# Mutating a minibinder against UPF0235 protein KGY41_05715

The target was UPF0235 protein KGY41_05715 from Desulfovermiculus.

Target sequence: MYKADQCIQPQSQGCQIRIWVQPGAKKTELAGLYQGCIKVRLKAPPVDNKANRELVAFLAHTLGLKPRHIRLTSGQNSRKKIFHIQMDAQPDVSSLRRALCP

Starting binder sequence: SGGGEGEEEEAERRARRRLRRMLRRYRRAYRRARRAGASREELKAIREQIAFLRQALEDEERVAEEIESFREYVRNHKPERRAYRLARRMLQ

Modelled complex:
């Protein structure tokens, strides 16, 4: 298992993912692995929870999930954010890795 | 040579100190702009720059890259120039 698998950890009814956010970018996009996290560039500025809302929408679209299944559990005002992704009882980590680290 | 690793670590520490100095200057600029009656939008632009710099210090490995990322952020989010000029002048 490699660095992408370390960013995605199975949990009951889903998984935890660790995200490193680069706010204020020209385009919202996946940007590989960085410091033990999946790096995401976001257009939103780093204030007023706008970045958090944009990131949830981006992850939902990328994973084919509804936003209600993606919950920020840590890092509301930080570059390092931790999310819980609610999924079936046996989440497919390899499929998540492929989607988030293409 | 063994000196290469020590030089890179010192360069990172120097970059981190520079980022902290920038953060202090922008916080001072915010306070001065507020006292000078800057608008809500002008103050918001400075707050966004402060937030970027504060969060950039979370980078444990490549702080020098965060300085360049800040320059890119400023280019992409053209802050209110009046508020920026006012704040910069008051850093004197």
């Amino acid at each position: 298992m490699y660095k992408a698998d370390q960013c995605i950890q199975p949990q009951s009814q889903g998984c935890q993912i660790r995200i490193w956010v680069q706010p204020g970018a020209k385009k919202t996009e996946l940007a590989g692995l960085y410091q033990g996290c999946i790096k995401v560039r976001l257009k939103a500025p780093p204030v007023d929870n706008k970045a958090n809302r944009e990131l949830v929408a981006f992850l939902a679209h990328t994973l084919g999930l509804k936003p209600r299944h993606i919950r920020l559990t840590s890092g509301q005002n930080s570059r390092k954010k931790i999310f819980h992704i609610q999924m079936d009882a046996q989440p497919d980590v390899s499929s998540l890795r492929r989607a988030l680290c293409p | 040579s063994g000196g290469g690793e020590g030089e890179e670590e010192e360069a990172e520490r120097r970059a981190r100190r520079r980022l902290r100095r920038m953060l202090r200057r922008y916080r001072r600029a915010y306070r001065r702009a507020r006292r000078a009656g800057a608008s809500r939008e002008e103050l918001k632009a400075i707050r966004e720059q402060i937030a970027f710099l504060r969060q950039a210090l979370e980078d444990e490995e490549r702080v020098a890259e965060e300085i360049e990322s800040f320059r890119e952020y400023v280019r992409n989010h053209k802050p209110e120039r009046r508020a920026y000029r006012l704040a910069r002048r008051m850093l004197q």

All structures and outcomes here were predicted by computer, and none was checked in the laboratory.

## Glu48Phe, Arg62Lys and His77Asn

In the starting binder, Glu48 on helix 2 packed against the target's Pro45 and Val47. The loop residues Arg62 and His77 lay near the target too, the first grazing Tyr34 and Gln35 and the second resting on Gly24.

With Glu48Phe, Arg62Lys and His77Asn, the modelled complex seemed more loosely bound. The mutant had no reliable placement on the target, so no single mutation could be blamed. The starting design remained the parent sequence.

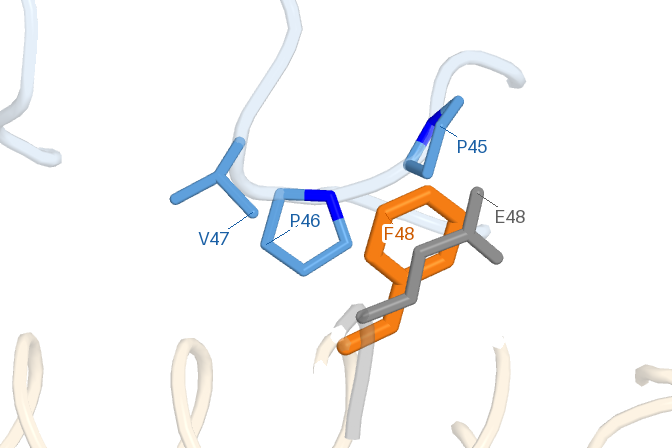
Binder mutation Glu48Phe, with the old side chain in gray, the new one in orange, and target residues Pro45, Pro46 and Val47 in blue. Only one of the repeated predictions is pictured each time, with dashes for its possible hydrogen bonds; the text follows the consensus of the predictions, so the two can differ.

## Glu58Asp, Asp59Tyr and Arg62Lys

On binder helix 2, Glu58 hydrogen-bonded to the target's Ser78 and Arg79 backbone, while Asp59 packed on Trp20 and hydrogen-bonded to Tyr34 and Gln35. Arg62 made only its glancing contacts.

Following Glu58Asp, Asp59Tyr and Arg62Lys, the binder was predicted to bind less tightly, and the mutant was dropped. Its position was uncertain. Shortening one acid and replacing its neighbor with a bulky ring may have disrupted their hydrogen bonds.

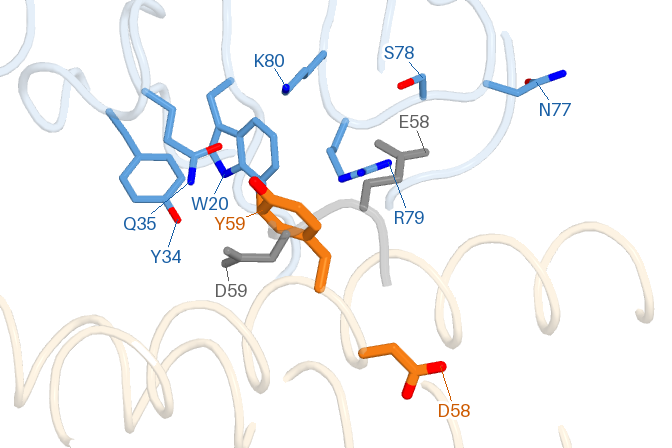
Asp59Tyr and Glu58Asp near target residues Trp20, Tyr34, Gln35, Ser78 and Arg79.

## Gln55Glu, Ala56Trp and His77Ile

The binder's Gln55, on helix 2, lay against the target's Arg79, which Ala56 only brushed. His77 touched Gly24.

In the Gln55Glu, Ala56Trp and His77Ile mutant, predicted recognition of the target was poorer than in the parent sequence, which was kept. No dependable binding mode emerged. Tryptophan may have been too large for an alanine's place, though it was not tested alone.

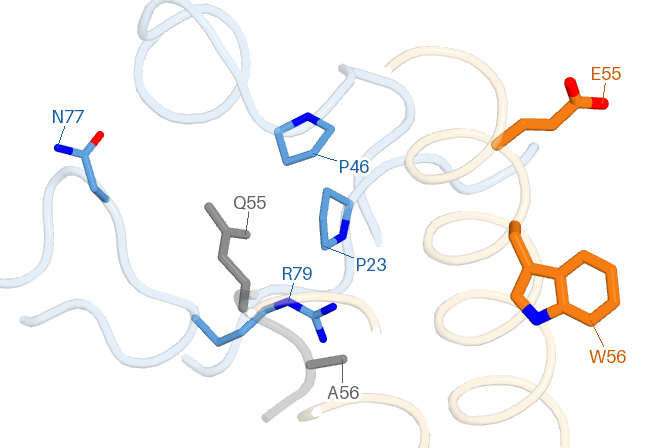
Ala56Trp and Gln55Glu, overlaid on the parent complex, near target residues Pro23, Pro46 and Arg79.

## Gln49Ala, Glu61Leu and His77Tyr

Gln49 on binder helix 2 had no consistent partner. In the loops, Glu61 packed on the target's Gln35 and His77 on Gly24.

Gln49Ala, Glu61Leu and His77Tyr seemed to leave predicted affinity higher, and this mutant became the parent sequence. Leu61 lay against both Tyr34 and Gln35, Tyr77 reached Pro45, and Ala49 stayed out of contact. Added nonpolar packing against the target's rings was a plausible reason, but the mutations' contributions could not be separated.

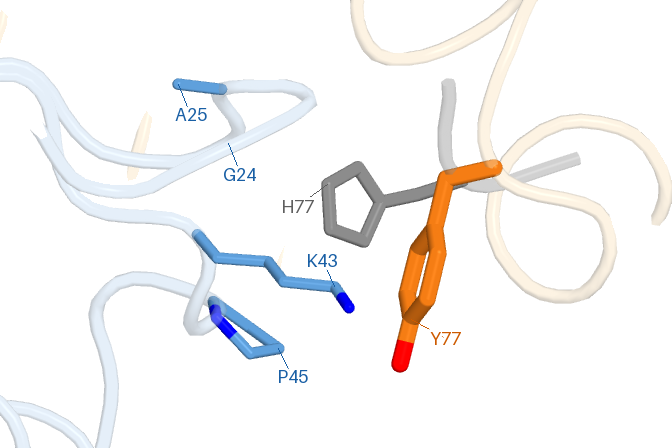
His77Tyr near target residues Gly24, Ala25, Lys43 and Pro45.

## Glu60Ala

One mutation was made to the binder, Glu60Ala, at a loop residue that only skimmed the target's Gln35.

The predicted outcome for binding was a steep decline, and the mutation was set aside. The binder no longer had a well-defined position. So faint a contact did not explain the loss, which may have involved the loop's shape or charge.

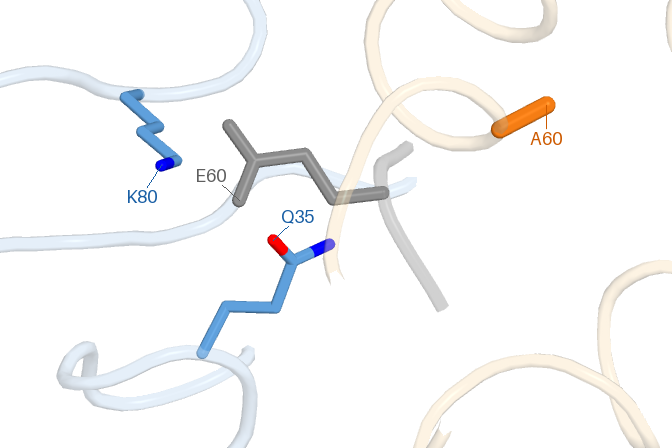
Glu60Ala, overlaid on the parent complex, near target residues Gln35 and Lys80.

## Gln55Met

In this parent sequence, Gln55 hydrogen-bonded to the backbone of the target's Pro46 and Asn77, besides packing on Arg79.

With Gln55Met, the modelled complex seemed far more loosely bound, so glutamine stayed. The mutant could not be placed with confidence. Methionine is similar in size but lacks an amide, which suggested that the hydrogen bonds mattered more than simply filling the space.

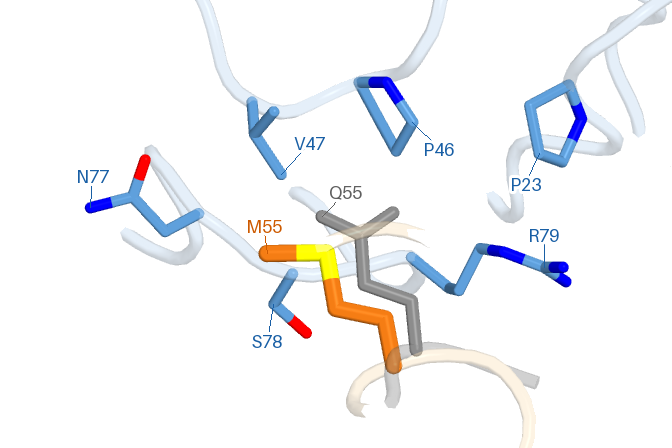
Gln55Met near target residues Pro46, Asn77 and Arg79.

## Arg47Lys, Ala51Pro and Glu58Leu

All three positions lay on binder helix 2. Arg47 grazed the target's Val47, Ala51 grazed Pro46 and Val47, and Glu58 hydrogen-bonded to Ser78 and the Arg79 backbone.

Following Arg47Lys, Ala51Pro and Glu58Leu, the binder was expected to bind much less tightly, and none was retained. Its placement was unresolved. Proline tends to break helices and leucine cannot form side-chain hydrogen bonds, so either could have contributed.

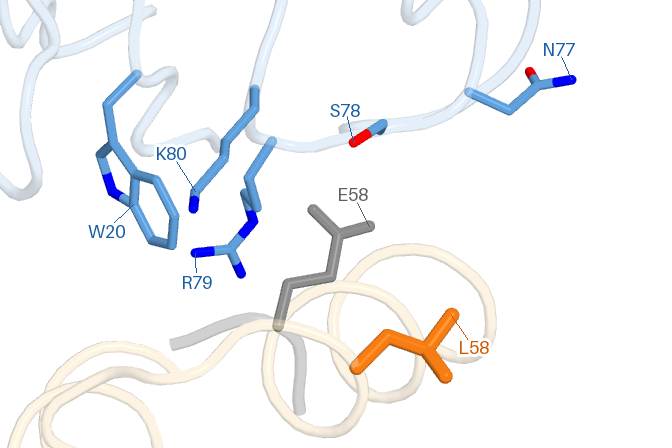
Glu58Leu, overlaid on the parent complex, near target residues Ser78, Arg79 and Lys80.

## Glu58Pro, Asp59Asn and Glu66Arg

The binder's Glu58 hydrogen-bonded to the target's Ser78 and Arg79 backbone, and Asp59 to Tyr34 and Gln35. Glu66, on helix 3, formed a salt bridge with Arg79.

In the Glu58Pro, Asp59Asn and Glu66Arg mutant, computed recognition was far poorer than in the parent sequence, which stood. No convincing complex formed. Removing three acids, introducing a helical proline and setting a positive charge near Arg79 were all possible causes.

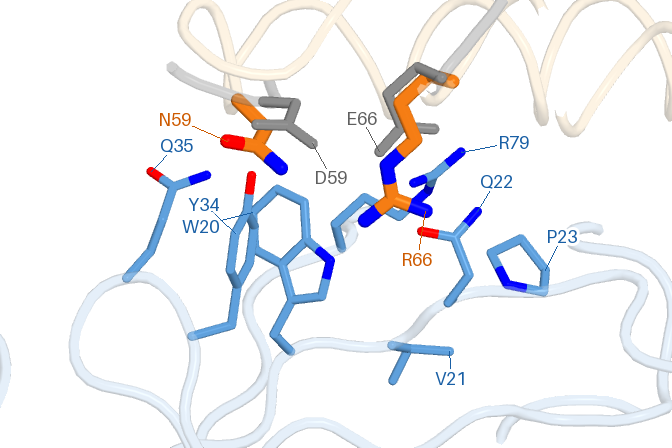
Asp59Asn and Glu66Arg, overlaid on the parent complex, near target residues Trp20, Tyr34, Gln35 and Arg79.

## Glu60Ala, Leu61Glu and Arg62Lys

In the binder loop after helix 2, Glu60 brushed the target's Gln35, Leu61 packed on Tyr34 and Gln35, and Arg62 grazed Tyr34.

Together, Glu60Ala, Leu61Glu and Arg62Lys appeared to raise predicted affinity, giving a new parent sequence. Ala60 packed on Trp20, while Glu61 and Lys62 hydrogen-bonded to Gln35 through their backbones. Elsewhere, the binder's Glu48 gained contact with Pro46, and Asp59 gained hydrogen bonds to Ser78 and the Arg79 backbone.

Glu60Ala had fared badly alone, so its effect depended on its neighbors. Restoring an acid at position 61 may have compensated for removing one at 60 and let the loop settle differently.

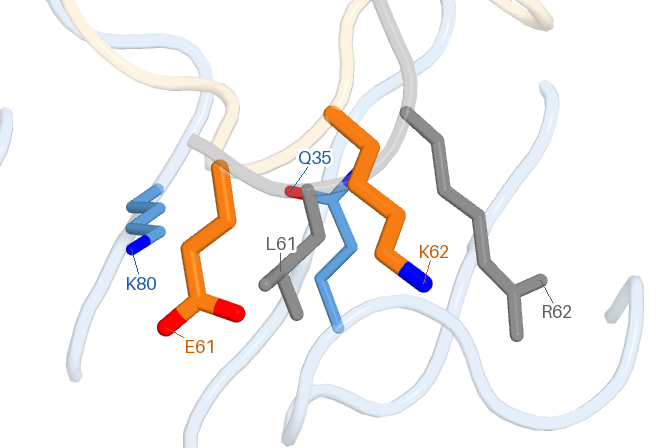
Leu61Glu and Arg62Lys near target residues Gln35 and Lys80, with the earlier binder overlaid on the mutant complex.

## Lys62His, Glu65Ser and Glu66Trp

The binder's Lys62 backbone bonded to the target's Gln35. On helix 3, Glu65 packed on Tyr34, while Glu66 touched Trp20, hydrogen-bonded to Tyr34 and paired with Arg79.

The mutations were Lys62His, Glu65Ser and Glu66Trp, and the predicted result was a large decline in binding. The mutant had no trustworthy placement and was discarded. Tryptophan could not reproduce Glu66's salt bridge, one likely cost among several.

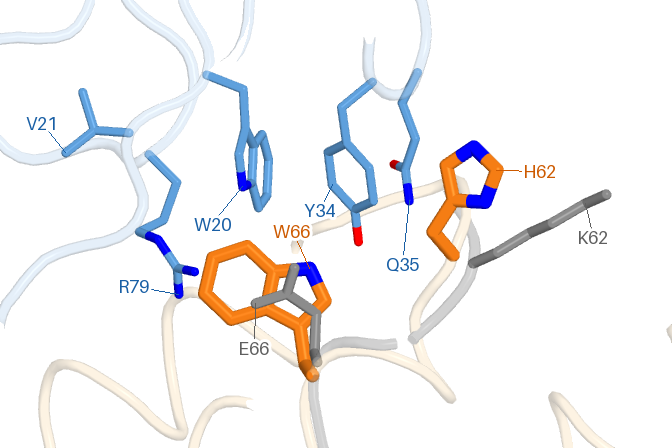
Glu66Trp and Lys62His, overlaid on the parent complex, near target residues Trp20, Tyr34, Gln35 and Arg79.

## Tyr77Asn

By now, the binder's loop residue Tyr77 made only marginal contact with the target's Pro45.

With Tyr77Asn, the modelled complex seemed more tightly bound, and the mutation was carried forward. Asn77 hydrogen-bonded to the backbone of the target's Gly24. Glycine leaves its backbone accessible, and a short amide probably suited it better than a large ring. Asparagine had appeared here in the first mutant, but with different companions and surroundings.

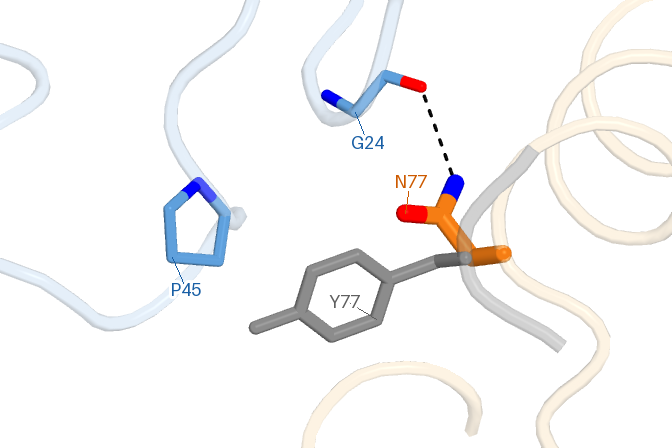
Tyr77Asn near target residues Gly24 and Pro45.

## Arg27Glu, Ala60Asp and Asn77Asp

Arg27 on binder helix 1 had no lasting target contact. Ala60 packed on the target's Trp20, and Asn77 bonded to the Gly24 backbone.

Following Arg27Glu, Ala60Asp and Asn77Asp, binding was predicted to be much weaker, and the parent sequence was kept. The mutant's position was indeterminate. Aspartate may have been costly to bury against Trp20, and at position 77 it lacked asparagine's hydrogen-bond donor.

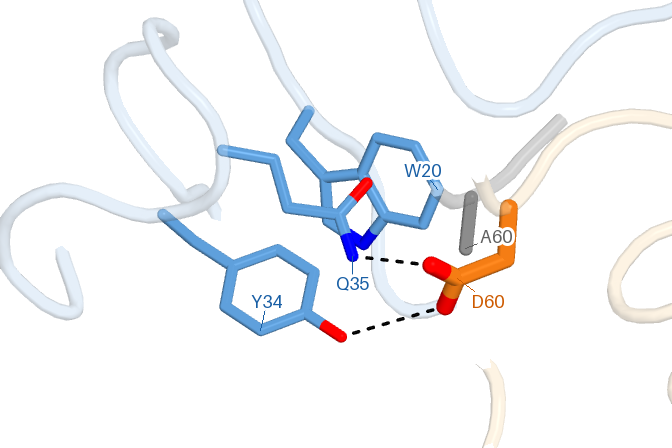
Ala60Asp near target residues Trp20, Tyr34 and Gln35.

## Gln55Met, Val74Ile and Asn77Phe

The binder's Gln55 and Asn77 hydrogen-bonded to the target backbone at Pro46 and Gly24, respectively. Val74, on helix 3, had no regular partner.

In the Gln55Met, Val74Ile and Asn77Phe mutant, predicted recognition was poorer than in the parent sequence, so it was not adopted. Met55 preserved glutamine's packing on Arg79, but neither Ile74 nor Phe77 held a steady contact. Losing the amides' hydrogen bonds was the likely cause, consistent with the earlier single mutants.

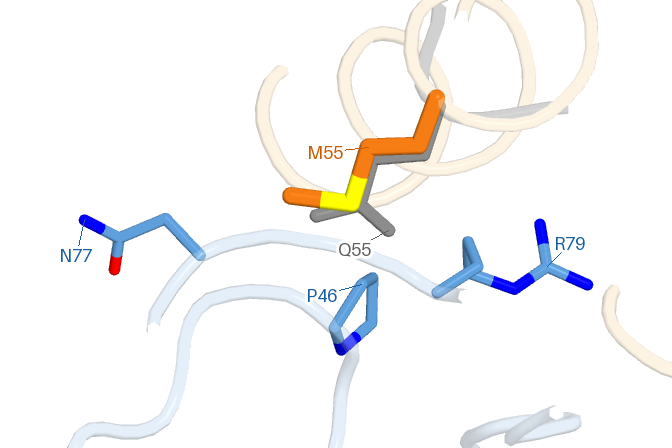
Gln55Met near target residues Pro46, Asn77 and Arg79.

## Ala60Gly, Glu61Gln and Tyr73Phe

The binder's Ala60 rested on the target's Trp20. Glu61 formed a salt bridge with Lys80 and hydrogen bonds to Tyr2 and Gln35, while Tyr73 on helix 3 packed on Pro23 and Gly24.

Ala60Gly, Glu61Gln and Tyr73Phe seemed to leave computed affinity far lower, and all were rejected. Gly60 hardly reached Trp20, Gln61 engaged only Gln35, and Phe73 kept only Gly24. The binder's Glu48 and Gln55 also lost Pro46, and Phe52 lost Arg79. Removing a methyl group and a charge may have unsettled the loop and shifted helix 2.

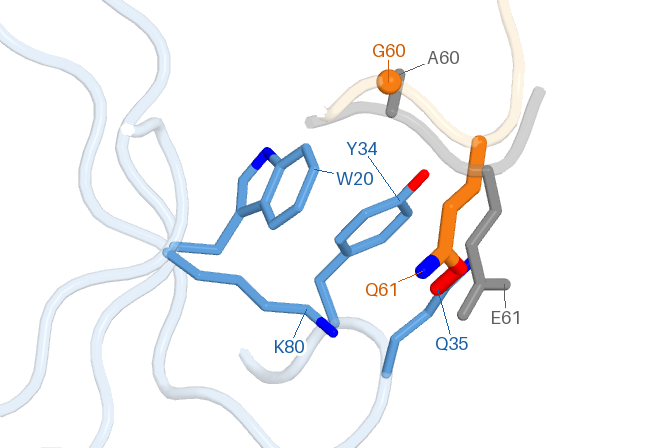
Glu61Gln and Ala60Gly near target residues Trp20, Gln35 and Lys80, with the earlier binder overlaid on the mutant complex.

## Asp59Thr, Lys62Thr and Asn76Gln

The binder's Asp59 packed on the target's Trp20 and hydrogen-bonded to Ser78 and the Arg79 backbone. Lys62 bonded to Gln35, and Asn76 on helix 3 lay against Lys26.

After Asp59Thr, Lys62Thr and Asn76Gln, the predicted outcome was a sharp drop in binding, leaving the parent sequence unchanged. Thr59 retained only Trp20, Thr62 merely brushed Tyr34, and Gln76 still touched Lys26. The binder's Glu61 also lost Tyr2, and Glu66 lost Trp20. The missing hydrogen bonds at positions 59 and 62 offered the simplest explanation.

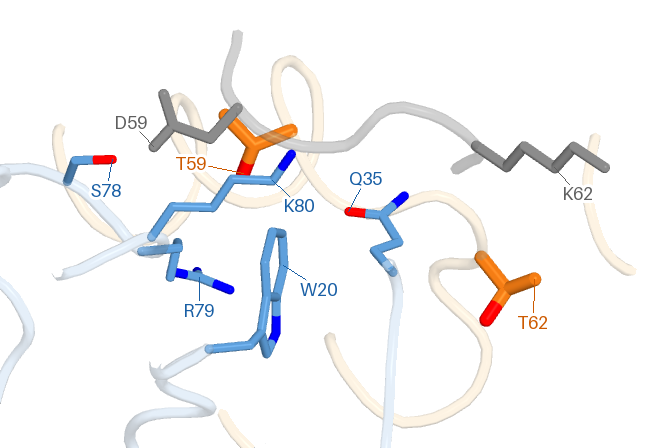
Asp59Thr and Lys62Thr near target residues Trp20, Gln35, Ser78 and Arg79.

## Glu48Phe, Ala51Val and Lys78Pro

On binder helix 2, Glu48 packed on the target's Pro45 and Pro46, and Ala51 on Pro46 and Val47. Lys78, on helix 4, made no stable contact.

With Glu48Phe, Ala51Val and Lys78Pro, the modelled complex seemed more tightly bound, and the mutant was adopted. Phe48 spanned Pro45, Pro46 and Val47, Val51 kept alanine's partners, and Pro78 had none. This nonpolar patch probably favored the larger hydrophobic side chains, although no mutation was isolated. The gain came despite the binder's Glu61 losing Tyr2, Glu66 losing Trp20 and Tyr73 losing Pro23.

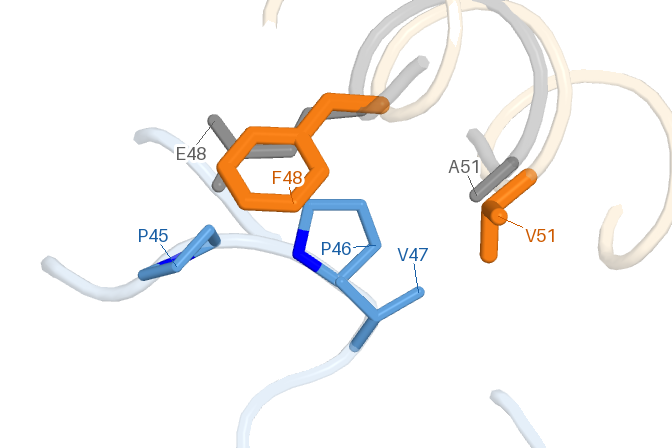
Glu48Phe and Ala51Val near target residues Pro45, Pro46 and Val47.

## What the predictions favored

That last mutant was the best overall, with a confidently modelled interface and far better predicted binding than the starting design. It carried Glu48Phe, Gln49Ala, Ala51Val, Glu60Ala, Arg62Lys, His77Asn and Lys78Pro.

Final binder sequence: SGGGEGEEEEAERRARRRLRRMLRRYRRAYRRARRAGASREELKAIRFAIVFLRQALEDAEKVAEEIESFREYVRNNPPERRAYRLARRMLQ

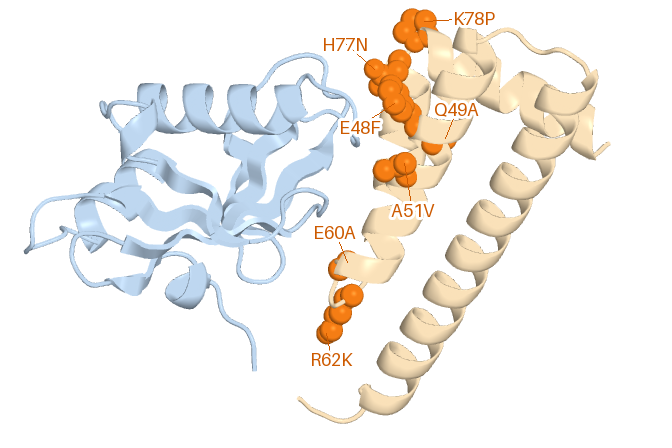
The final complex, with the target in pale blue, the binder in pale orange, and side chains that differ from the start as orange spheres.

The predictions favored hydrophobic side chains at binder positions 48 and 51, covering the target's Pro45 to Val47, with Phe52 against Pro23 and Arg79. Ala60 suited Trp20, but helped only as part of a remodelled loop with Glu61 and Lys62, whose backbones bonded to Gln35.

The clearest single-mutation evidence favored amides facing the target backbone: binder Gln55 at Pro46 and Asn77, and binder Asn77 at Gly24. Acids supplied much of the rest, with Asp59 bonding to the target's Ser78 and Arg79, and Glu61, Glu66 and Glu72 pairing with Lys80, Arg79 and Arg41, respectively. Glu65, Tyr73 and Asn76 added packing on the target's Tyr34, Gly24 and Lys26.

The predictions argued against trading those amides for hydrophobic side chains. Less directly, since other mutations always came along, they disfavored replacing Glu58, Asp59 or Glu66, putting glycine or aspartate at position 60, and placing proline within helix 2.